# Fitting a minibinder to DhaS

How can a small protein cover a broad, greasy helical surface while accommodating the charged side chains around it? That is the problem posed by this site on DhaS, the dihydroxyacetone kinase transcriptional activator from Solobacterium. All structures and binding outcomes here are a computer model's predictions, not measurements.

Target (possibly one domain of the protein): MSNLTKKALGASLKKILLQKPLEKITITDLTNDCGVNRQTFYYHFHDIYDLIDWIYLAEGEEAIGTQRSYDSWQDGLLSAFKIIEKEKHFILNTIHSRSQSHIMCMLEDAAEYLLLNVIRELAKNYKVSNETIHFMASFYRFSFAGVIFDWIEKGMHENPQKIVDQVAILMQGTFASALERFEKAKK

Starting 64-residue binder: MIALILELMRAFVQAILDAAFGEDDDDTEEERRRKRERRERVRERVSDESLFDFLRDYFRRHRR

This is the structural model for those sequences.
């Protein structure tokens, strides 16, 4: 009940974006489409960009509510394909409402968070400092963030499975080899 | 966009964990158990909920 009006406004935005660019969409367009007034829109959102952010967050929250246990990373990518099919138009036509530096920073920090956890676990087999582990995560975060950002900027045309496959090939043994070299360098 | 980032980040982590701690046919039962435990420790730390919280905080801090 509390989210029904927000969902209606979100559905209206997705529908109208099929017809005209974000820059030409007005609050009145949205409210007329879903049968509410402008006061109702402003009760929930400061502007159309606030609505876009809410859609992203609501869809993300919905995604984590779904039980996902995959036998392989290939099965996980089928879920990503479904999201791409459903949301590609919306994402590509709303992504520029945020600055590129904010998006890249978000991807960098998320990548560093993930890499720290992987590298720290792998590092248990090596005598390396916590500083070395953080340097590795810091160094590699740019590559992981950049691959995702570049794919989005190019219009999400390339198959994400190909991208993940190439990253997996590139990273085969990479962290272990680097940790071994750092360990030897301290001797 | 957040949902897509979650799925892609999950796929990257899974691929890296498989590359680093993947089970081989030649592994002993003990080696397989150890590899599974290491993968699970990482998965617990980078749960979907923790990554979503991380991304949500970024969206709220860096509106527009």
């Amino acid at each position: 009940m509390s989210n029904l009006t927000k969902k209606a406004l979100g559905a209206s935005l997705k529908k109208i974006l099929l017809q005209k660019p974000l820059e030409k969409i007005t609050i009145t367009d949205l409210t007329n489409d879903c049968g509410v007034n402008r006061q109702t829109f402003y009760y929930h959102f400061h502007d159309i960009y606030d609505l876009i952010d809410w859609i992203y967050l609501a869809e993300g929250e919905e995604a984590i509510g779904t039980q996902r246990s995959y036998d392989s990373w290939q099965d996980g990518l089928l879920s990503a394909f479904k999201i791409i099919e459903k949301e590609k138009h919306f994402i590509l036509n709303t992504i520029h409402s945020r600055s590129q530096s904010h998006i890249m920073c978000m991807l960098e920090d998320a990548a560093e968070y993930l890499l720290l956890n992987v590298i720290r676990e792998l590092a248990k087999n090596y005598k390396v400092s916590n500083e070395t582990i953080h340097f590795m995560a810091s160094f590699y975060r740019f590559s992981f963030a950049g691959v995702i950002f570049d794919w989005i900027e190019k219009g999400m045309h390339e198959n994400p499975q190909k991208i993940v496959d190439q990253v997996a090939i590139l990273m085969q043994g990479t962290f272990a080899s680097a940790l071994e070299r750092f360990e030897k360098a301290k001797k | 966009m957040i949902a897509l980032i979650l799925e892609l980040m999950r796929a990257f982590v899974q691929a890296i964990l498989d590359a680093a701690f993947g089970e081989d046919d030649d592994d002993t039962e003990e080696e397989r158990r150890r590899k599974r435990e290491r993968r699970e420790r990482v998965r617990e730390r980078v749960s979907d909920e923790s990554l979503f919280d991380f991304l949500r905080d970024y969206f709220r801090r860096h509106r527009r």

Each candidate edits the incumbent, the best binder so far.

## Candidate 1

Q: What do A19Y, R56W and Y58H do? Binder Ala19 grazes target Gln172, Arg56 touches Leu57, and Tyr58 covers Cys105 and Met106 while hydrogen-bonding to Asp109.

A: Predicted binding is reduced. Tyr19 gains packing and Trp56 keeps Leu57, but His58 retains only Asp109, without the hydrogen bond. That loss may outweigh the gain.

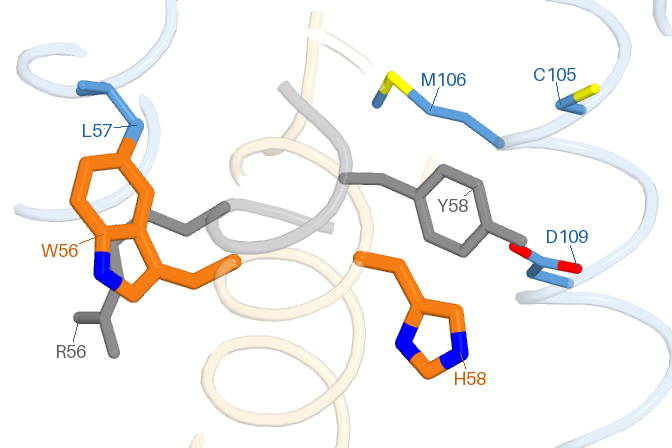
Y58H and R56W near target Leu57, Met106 and Asp109, with old side chains gray, new ones orange and target residues blue. Only one of the repeated predictions is pictured each time, with dashes for its possible hydrogen bonds; the text counts only contacts that most of the models share.

## Candidate 2

Q: How do M1L, I2V and F12L fare? Met1 touches target Tyr56, Ile91 and Ile95; Ile2 touches Tyr56, Leu57 and Gly60; Phe12 touches Ile148, Val164 and Val167.

A: This candidate scores above the incumbent and replaces it. The edited positions keep every partner except Ile91, and binder Ala3, Glu49 and Leu51 gain contacts. More compact side chains may help the helices settle.

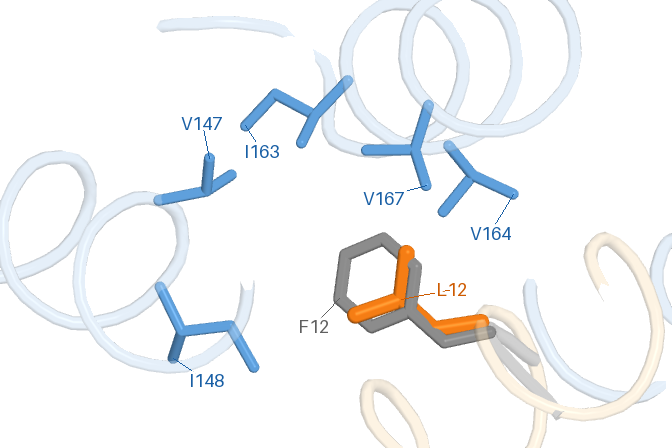
F12L near target Ile148, Val164 and Val167.

## Candidate 3

Q: Leu8 rests on target Trp151, and Arg63 on Asp50. What follows from L8F and R63K?

A: Predicted binding is essentially unchanged, so the incumbent stays. Phe8 reaches further, to Ile148, Pro160, Ile163 and Val164, but Lys63 disengages and contacts lapse elsewhere in helix 1, perhaps cancelling the benefit.

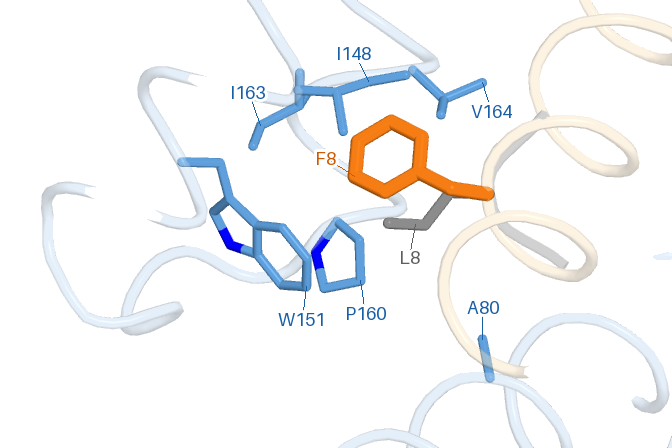
L8F near target Ile148, Trp151 and Pro160.

## Candidate 4

Q: Glu7 lies against target Ser79, Ala80 and Ile83, while terminal Arg64 brushes His46. What about E7A with R64H?

A: The pair is computed to be favorable and is kept. Ala7 retains Ala80, while His64 meets Tyr49 and hydrogen-bonds to Arg98. Removing charge from a largely nonpolar patch could help, as could anchoring the tail.

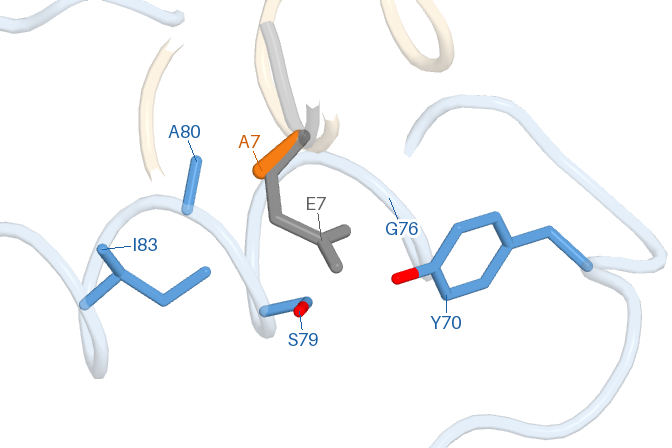
E7A near target Ser79, Ala80 and Ile83.

## Candidate 5

Q: Ala11 touches target Leu77, and Asp18 hydrogen-bonds to Trp73. How do A11M and D18I compare?

A: They score about level with the incumbent, which remains. Met11 adds Ala80 and Val164, possibly offsetting the hydrogen bond lost with Ile18.

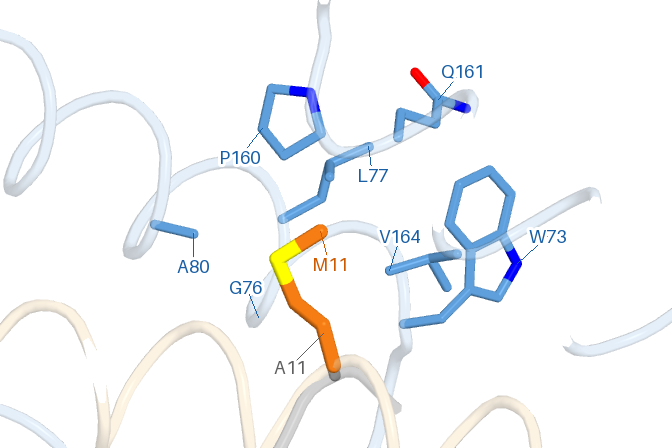
A11M near target Leu77, Ala80 and Val164.

## Candidate 6

Q: What happens with R45I and F52N? Arg45's backbone hydrogen-bonds to target Tyr113, and Phe52 in helix 3 covers Leu57, Gly60, Glu61 and Ile64.

A: The predicted effect is strongly negative. Ile45 trades the bond for packing against Asn117, and Asn52 keeps only Ile64. Losing the ring's broad nonpolar cover is a plausible cause, though neither edit is isolated.

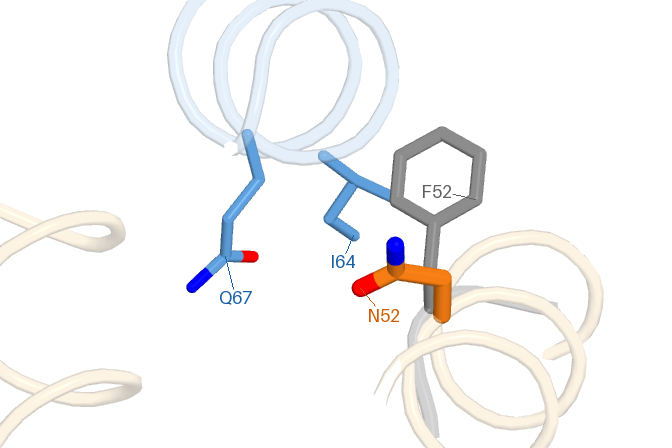
F52N near target Ile64 and Gln67, with the old binder overlaid on the new pose.

## Candidate 7

Q: With Leu8 against target Trp151 and Arg45 bonded to Tyr113, what do L8M and R45A do?

A: The predicted effect is neutral, and neither is kept. Met8 adds Ile148 and Pro160. Ala45 preserves the backbone bond, suggesting that the arginine side chain is dispensable.

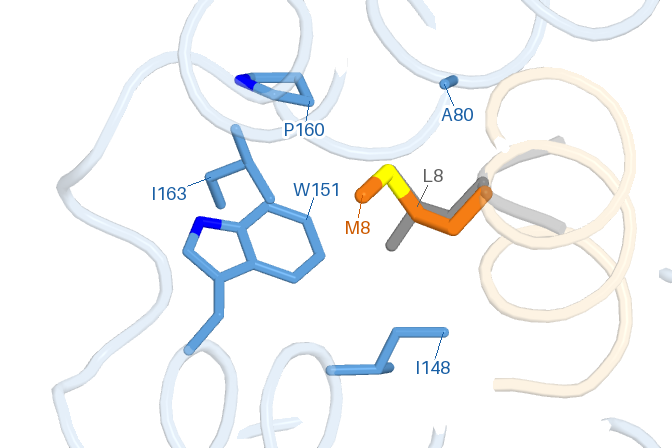
L8M near target Ile148, Trp151 and Pro160.

## Candidate 8

Q: How do S50R, F54H and Y58T fare? Ser50 hydrogen-bonds to target Tyr113; Phe54 touches Asp109, Ala110 and Tyr113; Tyr58 covers His102, Cys105 and Met106.

A: Predicted binding is about unchanged, and the incumbent stands. Arg50 and His54 both contact Tyr113. Thr58 loses His102 but hydrogen-bonds to Asp109, which may compensate.

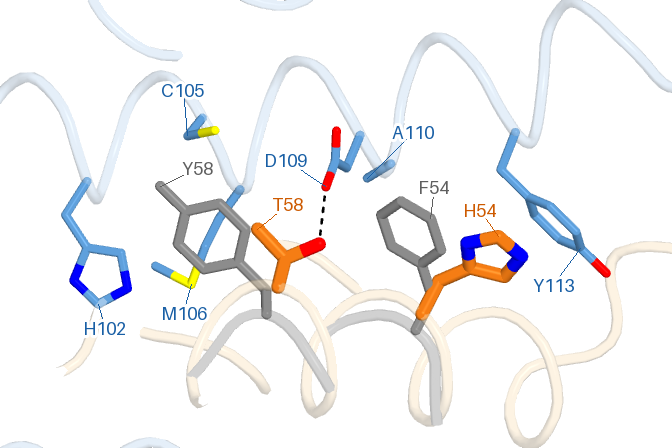
Y58T and F54H near target Met106, Asp109 and Tyr113.

## Candidate 9

Q: Besides its packing, Tyr58 hydrogen-bonds to the target backbone at His102 and Met106. What does Y58W do alone?

A: It is predicted to strengthen binding and is carried forward. Trp58 gives up those bonds but spans His102, Cys105, Met106 and Asp109, hydrogen-bonding to the last. Its larger ring probably covers this helix face better.

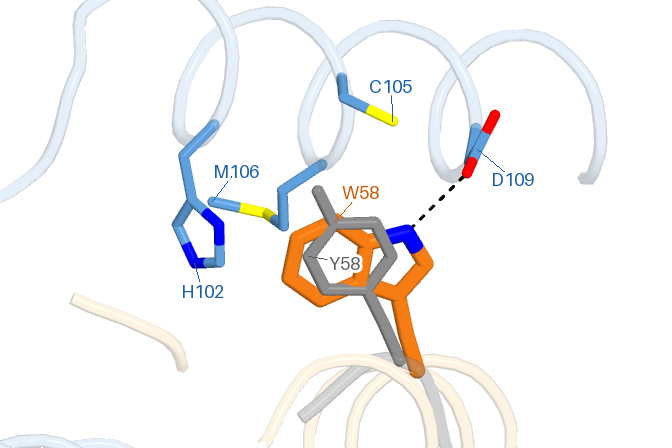
Y58W near target His102, Cys105, Met106 and Asp109.

## Candidate 10

Q: Ile5 touches target Leu107, and Trp58 reaches from His102 to Asp109. What follows from I5M and W58N?

A: The candidate scores below the incumbent. Met5 adds Met106, while Asn58 keeps the Asp109 bond but loses His102 and Cys105. The bond alone seems not to replace the ring.

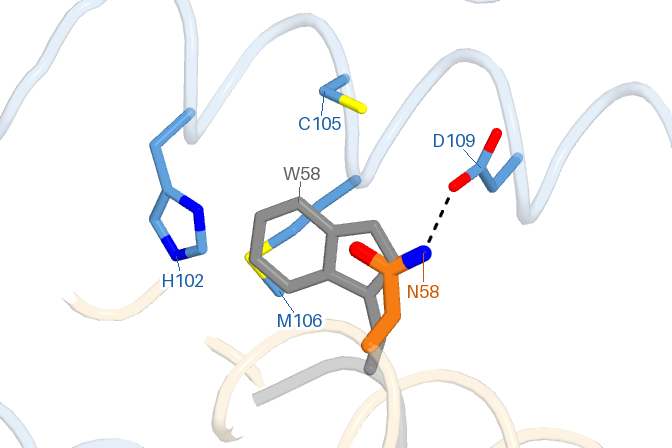
W58N near target His102, Cys105, Met106 and Asp109.

## Candidate 11

Q: Val2 sits against target Tyr56, Leu57 and Gly60, and Arg43 skims Asp71. What about V2L with R43K?

A: The pair is computed to be unfavorable. Leu2 loses Gly60, Lys43 has no lasting partner, and binder Leu1, Ala3 and Ala7 shed contacts. The longer leucine may nudge helix 1 out of place.

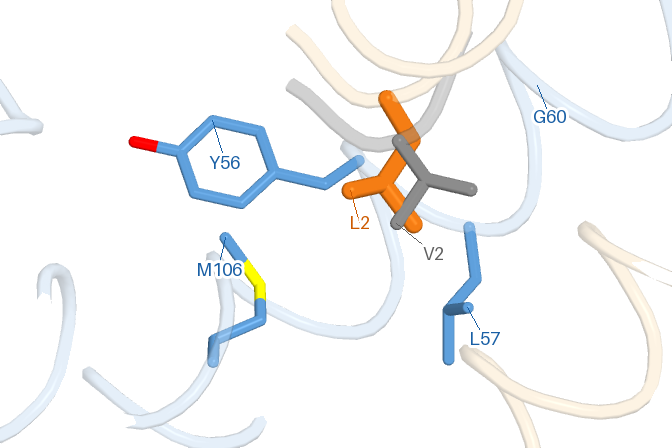
V2L near target Tyr56, Leu57 and Gly60.

## Candidate 12

Q: Phe59 contacts target Asp53, Tyr56 and Leu57. What does F59M do?

A: Predicted binding is effectively unchanged, so phenylalanine stays. Met59 reaches the same partners, suggesting that nonpolar bulk suffices without a ring.

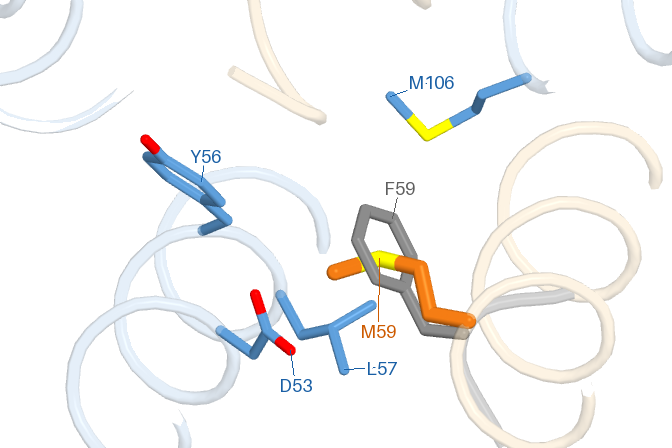
F59M near target Asp53, Tyr56 and Leu57.

## Candidate 13

Q: Arg38 forms a salt bridge with target Glu121, and Glu49 grazes Ile64. How do R38Q and E49Q compare?

A: They are computed to be neutral and are not adopted. Gln49 still grazes Ile64. Gln38 loses the bridge but still lies against Glu121 and hydrogen-bonds to its backbone, which may be enough.

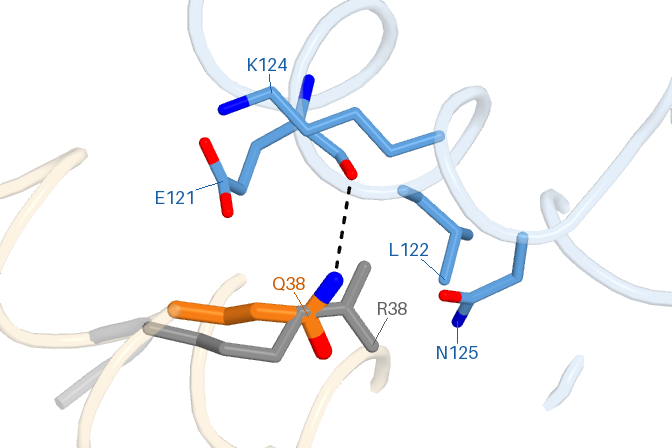
R38Q near target Glu121 and Asn125.

## Candidate 14

Q: What happens with L6I, A15I and L55P? Leu6 touches target Gly60, Ala15 touches Trp73, and Leu55 touches Met106.

A: Predicted binding is sharply reduced. Ile6 shifts to Ile64, Ile15 shifts to Val164 and Ala168, and Pro55 hardly reaches the target. Proline may disrupt helix 3, though either isoleucine could also contribute.

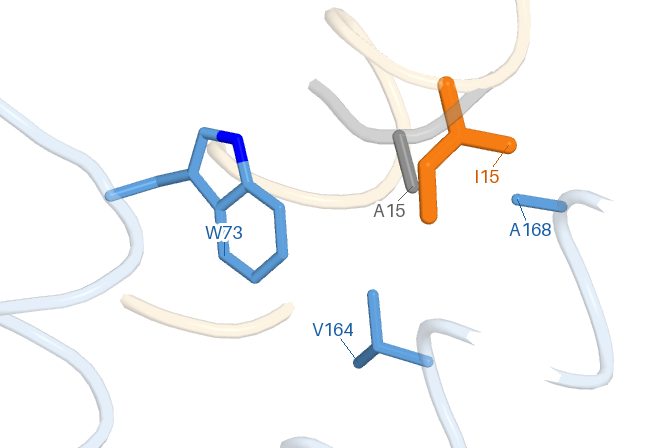
A15I near target Trp73, Val164 and Ala168.

## Candidate 15

Q: Ile16 meets target Phe144 and Phe175, while Phe54 meets Asp109, Ala110 and Tyr113. What do I16L and F54I do?

A: The predicted effect is positive, and both are kept. Leu16 adds Val118 and Met171, whereas Ile54 drops Ala110 and binder Trp58 loses Asp109. Leucine's shape may fill its hydrophobic pocket better, but the edits are not tested apart.

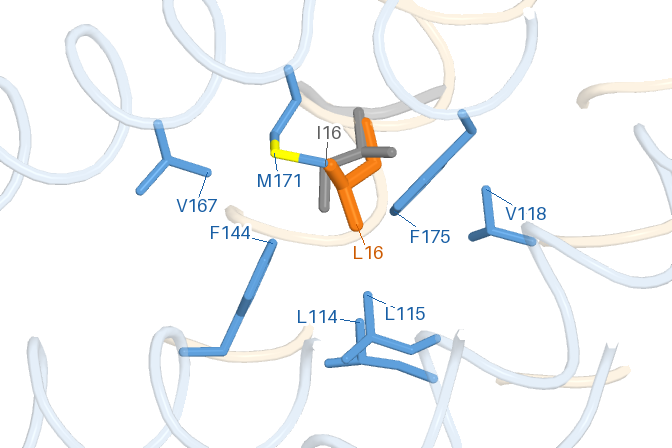
I16L near target Val118, Phe144, Met171 and Phe175.

## Candidate 16

Q: Ile5 touches target Met106 and Leu107, and Arg10 lies on Tyr70 while hydrogen-bonding to Gln67. How do I5Y and R10Y fare?

A: They score far below the incumbent. Tyr5 extends to Ala145, Ile148 and Phe149 and bonds to Leu107's backbone, while Tyr10 switches to Trp73 and Leu114. Crowding or the lost Gln67 bond may outweigh these new contacts.

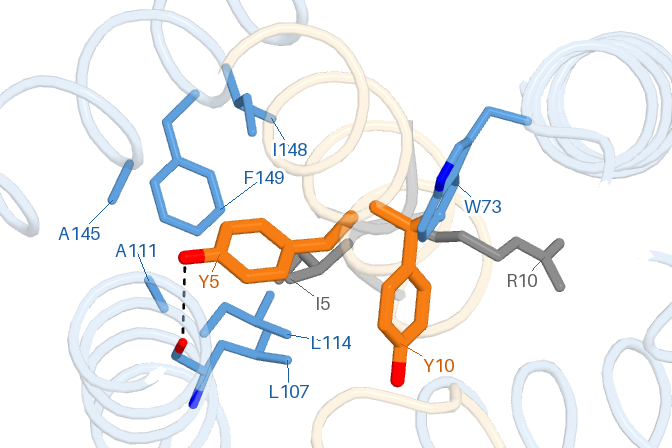
I5Y and R10Y near target Trp73, Leu107, Leu114 and Ile148.

## Candidate 17

Q: Val42 in helix 2 nestles against target Asn117, Val118 and Glu121, and Glu49 touches Ile64. What follows from V42R and E49Y?

A: They are predicted to weaken binding greatly. The new tyrosine hydrogen-bonds to target Arg68, but Arg42 finds no stable partner, and binder Arg38 loses its packing and hydrogen bond with Glu121. A long, charged side chain probably fits valine's niche poorly.

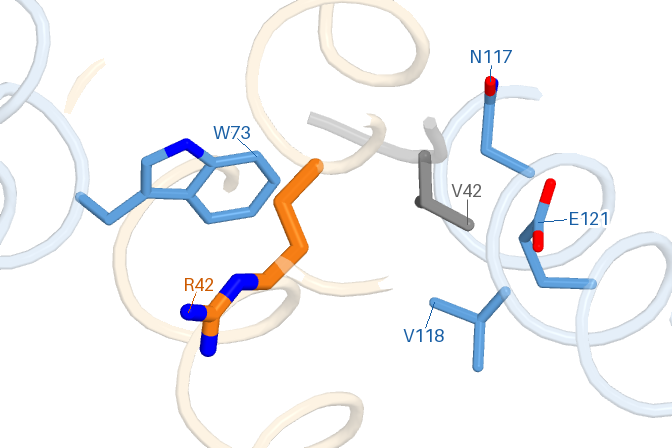
V42R near target Asn117, Val118 and Glu121.

## What DhaS wants from a binder

Candidate 15 is the best overall and scores far above the start. It carries M1L, I2V, E7A, F12L, I16L, F54I, Y58W and R64H.

Final binder: LVALILALMRALVQALLDAAFGEDDDDTEEERRRKRERRERVRERVSDESLFDILRDWFRRHRH

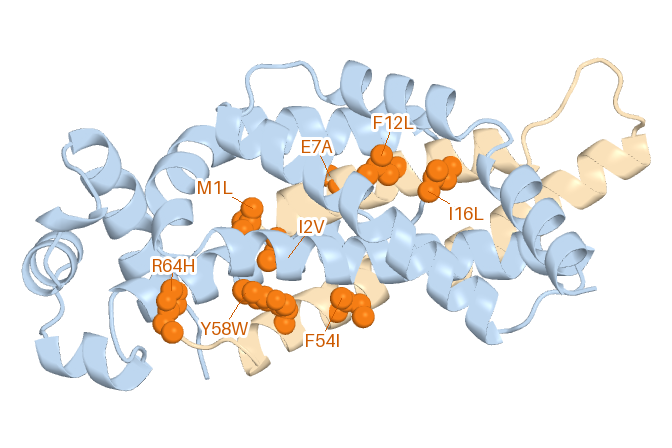
The final complex, with the target pale blue, the binder pale orange and side chains changed from the start as orange spheres.

The predictions favor a largely aliphatic face on binder helix 1: compact Val2 and Ala7, Ile5 against target Leu107, and Leu12 and Leu16 around target Phe144. Extra bulk at positions 8 and 11 adds contacts without evident benefit.

On helix 2, they favor small, nonpolar Val42, with a hydrogen-bond donor at position 38 facing target Glu121. On helix 3, they favor broad rings: Phe52 over target Gly60, and Trp58, the only gain traced to a single edit, over His102, Cys105 and Met106. Position 59 accepts phenylalanine or methionine, and His64 offers a polar anchor at target Arg98.

Designs with a small polar residue at 52, proline within helix 3, tyrosines at 5 and 10, or arginine at 42 have much weaker predicted binding. Each involves several edits, so these are the likeliest features to avoid rather than isolated causes.